User: The target is a bacterial DinB-like domain-containing protein: MDPRYPTGKFVFDPQVTPEKRRISIVTIGSFPAELKAVLPLANFDRPYREGGWTGRQVVHHVADSHMNAFVRFRLALTEDKPTIKPYNEAEWAKLADSTTEDPAVSVQILDGLHRRWHRMLEAMSEADFARTAVHPDHGPVTNDWFLQLYAWHGRHHIGHIKLTAQ

The starting design is a 63-residue minibinder: MSEEKKEEFKEKLQKLYEKAKKEGESDEDFLVAGYKLYVKFFGFPNVDVDDFLEIYHEVKARN

Predicted structure:
């Protein structure tokens, strides 16, 4: 198992079905509970692999990433083909709060964020999921693409958090 | 996933289906409840959507 990808690399499935979409929505809605279930096992000061982020940095990164994800959905829902601004996650993970703050603070962010995010996703129509944004690396992508990416992303980082326990 | 745990989950999902059917719940509501049960039963990162859907469809096909 490659510790960088404990649940495998993200692969978009272009065969989007109502059942798979619904499961991704549930996954995002349930993520804070799933994260909290593994946190008692975590070692927040240990890198999940040699040269990797500490468990603390991983938790804060998930909050950062999912705040950006929430905004990306909102932009795609309210604007015509908006451009997605990338961010340097490695540099963000080096910032003082990412390296020192209590992980519980980011868990609190995720609780509120995922509740609103889940509600937003539940209200989206087929047309809403088909709306696009322009990703600098992937070109035009749909809200279905974002949905699958972020359903994967939460579990990907739960895998990293579990690796800190050994 | 072990065959023993898979069969145990199938039995729980069957009971959930019977309850959902009796209460007139939609297929979508049953799908959501079934997946939440699957996640709780197997835990992370041991979940796979295609594996769940295979079991889900087996249970629906039986009834």
């Amino acid at each position: 198992m490659d510790p960088r990808y404990p649940t495998g690399k993200f692969v978009f499935d272009p065969q989007v079905t109502p059942e798979k979409r619904r499961i991704s929505i549930v996954t995002i809605g349930s993520f804070p509970a799933e994260l909290k279930a593994v946190l008692p096992l975590a070692n927040f000061d240990r890198p999940y692999r040699e040269g990797g982020w500490t468990g603390r940095q991983v938790v804060h990164h998930v909050a950062d990433s999912h705040m950006n994800a929430f905004v990306r959905f909102r932009l795609a829902l309210t604007e015509d083909k908006p451009t997605i601004k990338p961010y340097n996650e490695a540099e963000w993970a080096k910032l003082a709060d990412s390296t020192t703050e209590d992980p519980a603070v980011s868990v609190q962010i995720l609780d509120g964020l995922h509740r609103r995010w889940h509600r937003m996703l539940e209200a989206m129509s087929e047309a809403d999921f088909a709306r696009t944004a322009v990703h600098p690396d992937h070109g035009p992508v749909t809200n279905d693409w974002f949905l699958q990416l972020y359903a994967w992303h939460g579990r990907h980082h739960i895998g990293h958090i579990k690796l800190t326990a050994q | 996933m072990s065959e023993e745990k898979k069969e145990e989950f199938k039995e729980k999902l069957q009971k959930l289906y019977e309850k959902a059917k009796k209460e007139g719940e939609s297929d979508e509501d049953f799908l959501v409840a079934g997946y939440k049960l699957y996640v709780k039963f197997f835990g992370f990162p041991n979940v796979d959507v295609d594996d769940f859907l295979e079991i889900y469809h087996e249970v629906k096909a039986r009834n």

Where do they meet?

Expert: The binder's second and third helices cover a target helix bearing Glu19, Lys20, Arg22, Ile23 and Val26. The loop between them reaches the target's Glu34, Arg155, Ile158 and Lys162. All structures and outcomes here are computed predictions, with no binding measurements behind them.

User: What do V32R and L53F do to the binder?

Expert: Predicted binding is sharply reduced, with no reliable pose. Originally, Val32 rests on the target's Arg22 and Val26, and Leu53 on its Glu19, Lys20 and Ile23. Charge repulsion or crowding could be responsible.

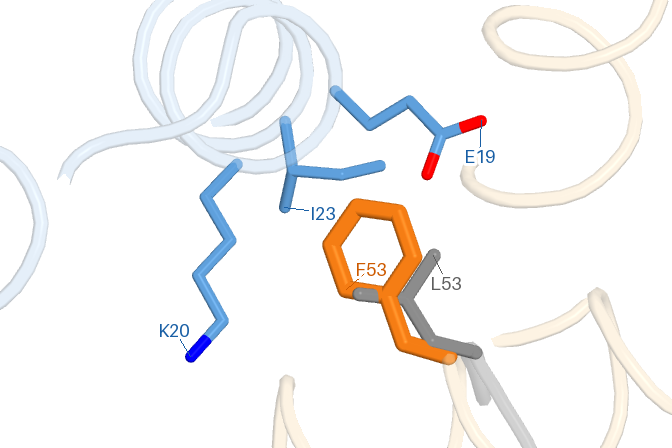
L53F by the target's Glu19, Lys20 and Ile23, with the old side chain gray, the new one orange and the target blue. These views use one predicted model apiece and draw its polar contacts as dashes; the text goes by what most predictions agree on, which may be fewer bonds.

User: And V39N with H57K?

Expert: Again predicted binding is greatly reduced, and the binder's placement becomes uncertain. In the starting design, Val39 grazes the target's Glu34 and Arg155, while His57 hydrogen-bonds to its Glu19. Either mutation could be at fault.

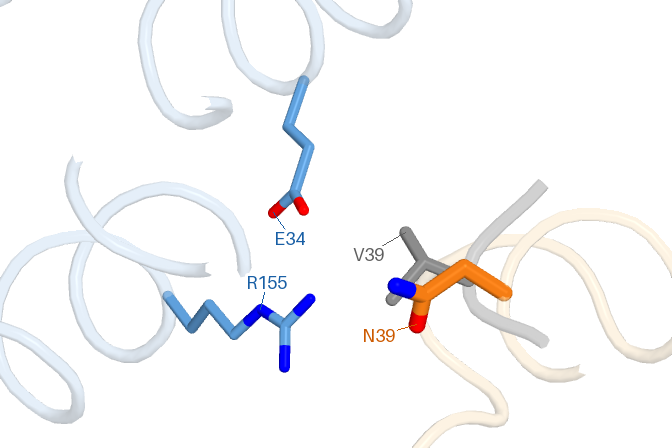
V39N near the target's Glu34 and Arg155.

User: What about A20L and Y35F?

Expert: Predicted binding is greatly improved, making this mutant the working design. Phe35 gives up tyrosine's hydrogen bond to the target's Arg155 but touches Val26 as well as Ile23, a greasy patch that plausibly suits a ring without a hydroxyl. The binder's Phe44 gains the target's Thr27 and Phe31 while losing a backbone bond to Lys162, and Pro45 reaches Ile158. Binder position 20 makes no lasting contact, though it may contribute indirectly.

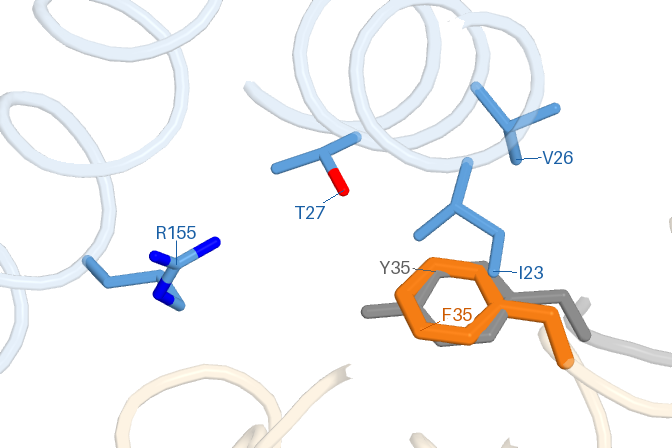
Y35F among the target's Ile23, Val26, Thr27 and Arg155.

User: How do Y38F and V47K fare?

Expert: They leave predicted binding much reduced. Binder position 38 stays off the target, while Lys47 loses valine's contact with the target's Arg155, perhaps through charge repulsion. The binder's Lys36, Phe44 and Pro45 also lose some packing.

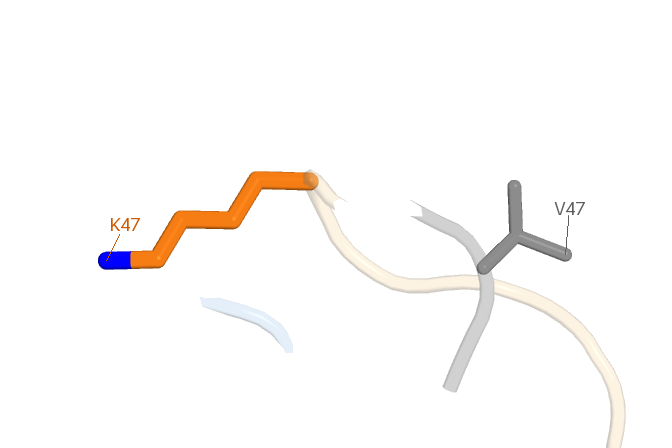
V47K, with the old binder laid onto the new pose and no target residue close enough to draw.

User: V49D with F52I?

Expert: Predicted binding is heavily reduced, and no dependable pose emerges. Both original side chains lean on the target's Ile23, so adding a charge and removing a ring may spoil a hydrophobic cluster.

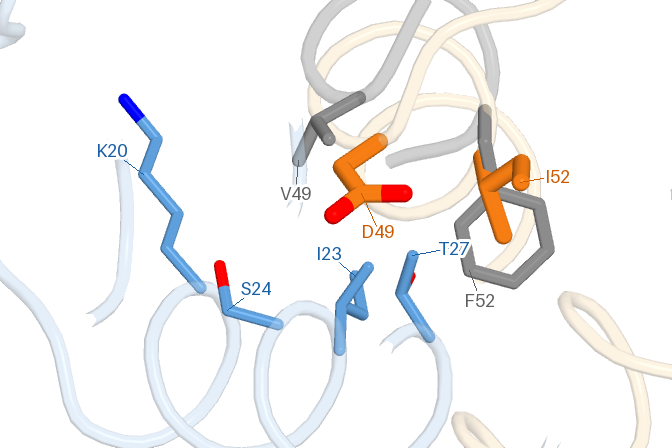
V49D and F52I, laid onto the earlier pose, by the target's Lys20, Ile23, Ser24 and Thr27.

User: K6R and P45L?

Expert: This pair improves predicted binding, and both mutations join the working design. Where proline touches only the target's Ile158, Leu45 also reaches Thr7, Arg155, Gly159 and Lys162. That reach is a plausible cause, since binder position 6 stays out of contact, but neither mutation is tested alone.

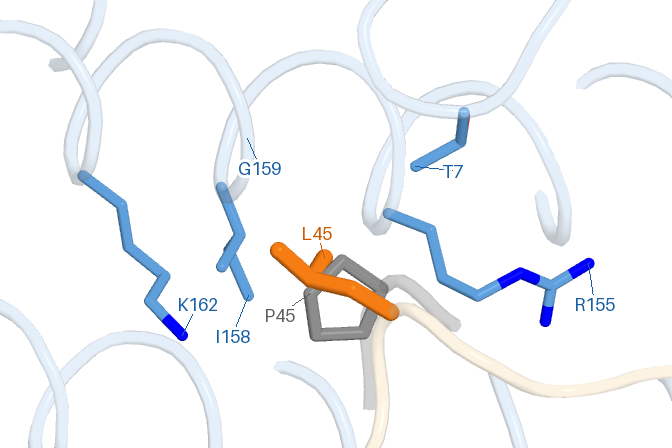
P45L against the target's Thr7, Arg155, Ile158, Gly159 and Lys162.

User: What happens with E28I and L31I?

Expert: Predicted binding is reduced. Ile28 touches the target's Arg22 but cannot keep glutamate's salt bridge, and Ile31 shifts from Arg22 to Ile23 while retaining Glu19. The lost charge pair may be the cost.

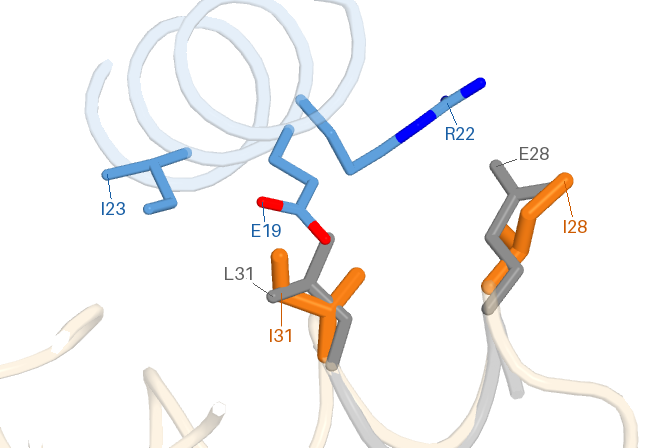
L31I and E28I by the target's Glu19, Arg22 and Ile23.

User: F35L with Y56H?

Expert: Predicted binding is essentially unchanged, so the working design stays. Leu35 still covers the target's Ile23 and Val26, suggesting that a ring is dispensable there. His56, like tyrosine, only brushes the target's Glu19.

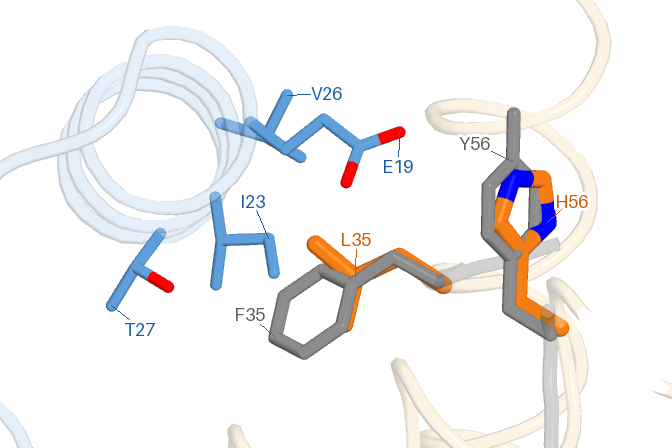
F35L and Y56H near the target's Glu19, Ile23, Val26 and Thr27.

User: And L31F with L45N?

Expert: The mutant's predicted binding is sharply reduced. The binder's Phe31 adds the target's Ile23, and Asn45 keeps leucine's partners while hydrogen-bonding to Lys162. The binder's Val32 loses Arg22, but the contacts hardly explain so large a drop.

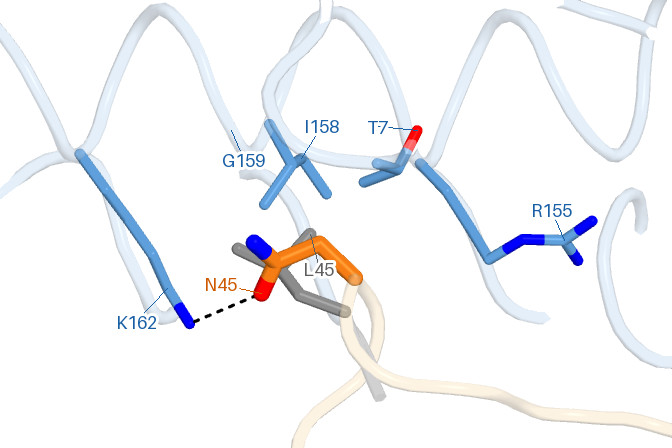
L45N among the target's Thr7, Arg155, Ile158, Gly159 and Lys162.

User: What about F44N and F52V?

Expert: Together they greatly reduce predicted binding. Asn44 trades phenylalanine's packing on the target's Thr27, Phe31, Glu34, Arg155 and Ile158 for a hydrogen bond to Glu34, and Val52 scarcely reaches Ile23. Both probably leave nonpolar surface uncovered.

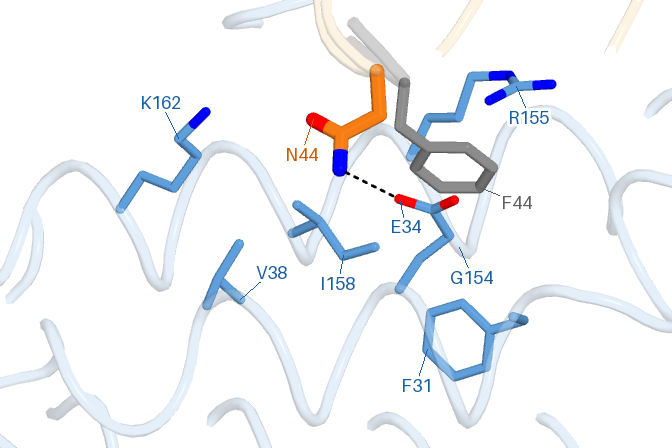
F44N with the target's Phe31, Glu34, Arg155 and Ile158.

User: K36E and F44M?

Expert: Predicted binding is reduced. Glu36 pulls back from the target's Val26, and Met44 keeps Glu34, Arg155 and Ile158 but misses Thr27 and Phe31. A flexible chain may fill this pocket less well than a flat ring.

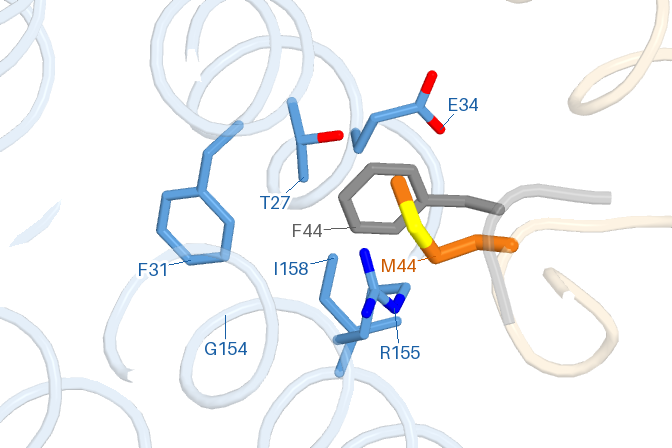
F44M by the target's Thr27, Phe31, Glu34, Arg155 and Ile158.

User: How does F35L do alongside F52M?

Expert: Here predicted binding is much reduced. Leu35 keeps the target's Ile23 and Val26, whereas Met52 only skims Ile23. Since F35L is tolerated alongside Y56H, losing Phe52 is the likelier cause.

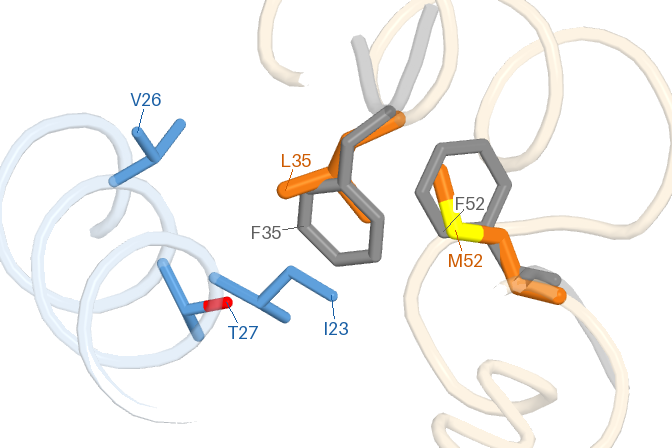
F35L and F52M near the target's Ile23, Val26 and Thr27.

User: F44W and F52W?

Expert: Predicted binding is steeply reduced. Trp44 loses the target's Phe31, and although Trp52 still meets Ile23, the binder's Leu53 no longer does. The larger rings may disturb the fit.

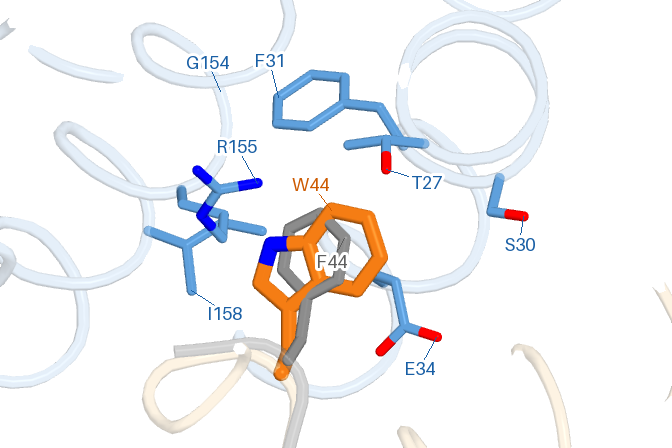
F44W beside the target's Thr27, Phe31, Glu34, Arg155 and Ile158.

User: What do L45V, D48N and R62Q do?

Expert: They improve predicted binding, and all three enter the working design. Val45 keeps the target's Thr7, Ile158 and Lys162 but drops Arg155 and Gly159. Binder positions 48 and 62 have no persistent target partner before or after, so the contacts leave this gain unexplained.

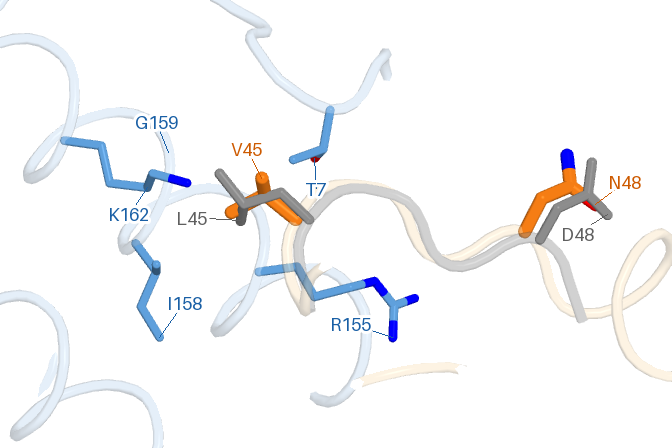
L45V and D48N, with the target's Thr7, Arg155, Ile158, Gly159 and Lys162.

User: And F35W, V45L and V47I?

Expert: Predicted binding is about the same, and none is carried forward. Trp35 and Ile47 keep their predecessors' partners. Leu45 regains the target's Arg155 and Gly159, and the binder's loop forms backbone hydrogen bonds to Arg155, but Phe44 loses the target's Phe31. These effects may cancel.

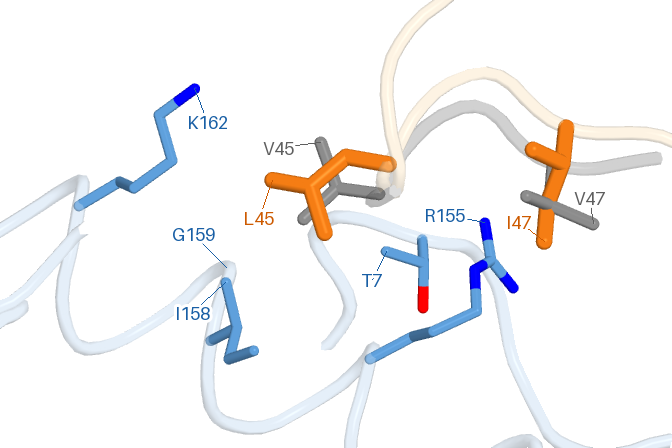
V45L and V47I by the target's Thr7, Arg155, Ile158, Gly159 and Lys162.

User: V32L with F44H?

Expert: Predicted binding is greatly reduced. Leu32 retains the target's Arg22 and Val26, but His44 holds only Glu34 and Ile158, and the neighboring Val45 loses Ile158 and Lys162. A smaller, polar ring may anchor the loop poorly, though V32L could contribute.

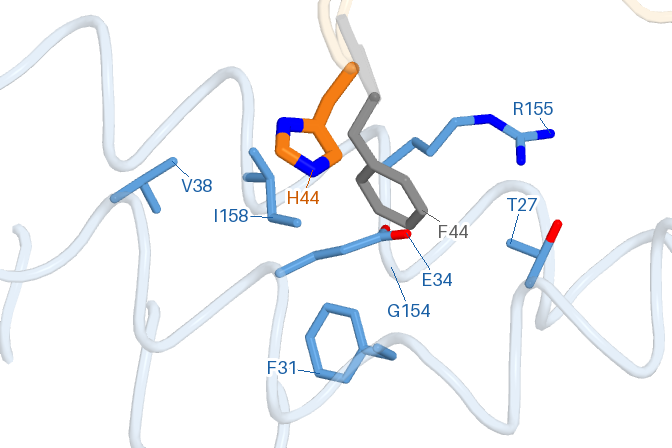
F44H near the target's Thr27, Phe31, Glu34, Arg155 and Ile158.

User: Which design comes out best?

Expert: The working design carrying K6R, A20L, Y35F, P45V, D48N and R62Q: MSEEKREEFKEKLQKLYEKLKKEGESDEDFLVAGFKLYVKFFGFVNVNVDDFLEIYHEVKAQN

Its predicted binding is greatly improved over the start, with a confidently modelled interface.

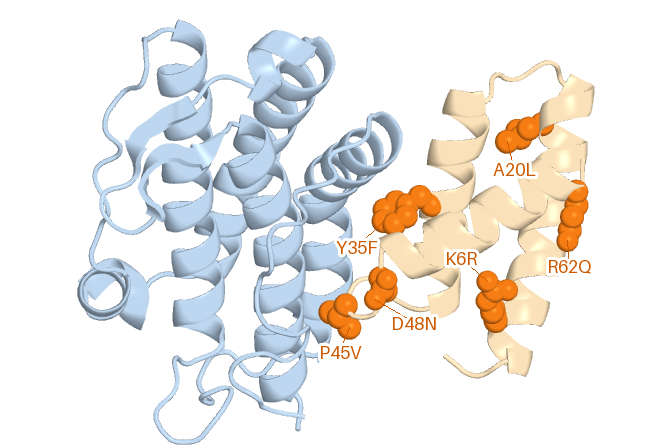
The final complex, target pale blue and binder pale orange, with side chains that differ from the start as orange spheres.

User: What does this target want from a binder?

Expert: The predictions favor two hydrophobic anchors, although combined mutations make individual preferences tentative. One covers the target's Ile23 and Val26 with the binder's Val32, Val49, Phe52, Leu53 and a nonpolar residue at 35, where phenylalanine, leucine and tryptophan all appear workable. The other is the binder's loop: Phe44 between the target's Phe31 and Ile158, valine or leucine at 45, and valine or isoleucine at 47 against Arg155.

Around these, the favored design keeps Leu31 and Lys36 as packing partners and pairs Glu28, Asp50 and His57 with the target's Arg22, Lys20 and Glu19, respectively. The predictions argue against replacing Phe44 or Phe52, putting charges at binder positions 32, 47 or 49, and trading nonpolar packing for a hydrogen bond.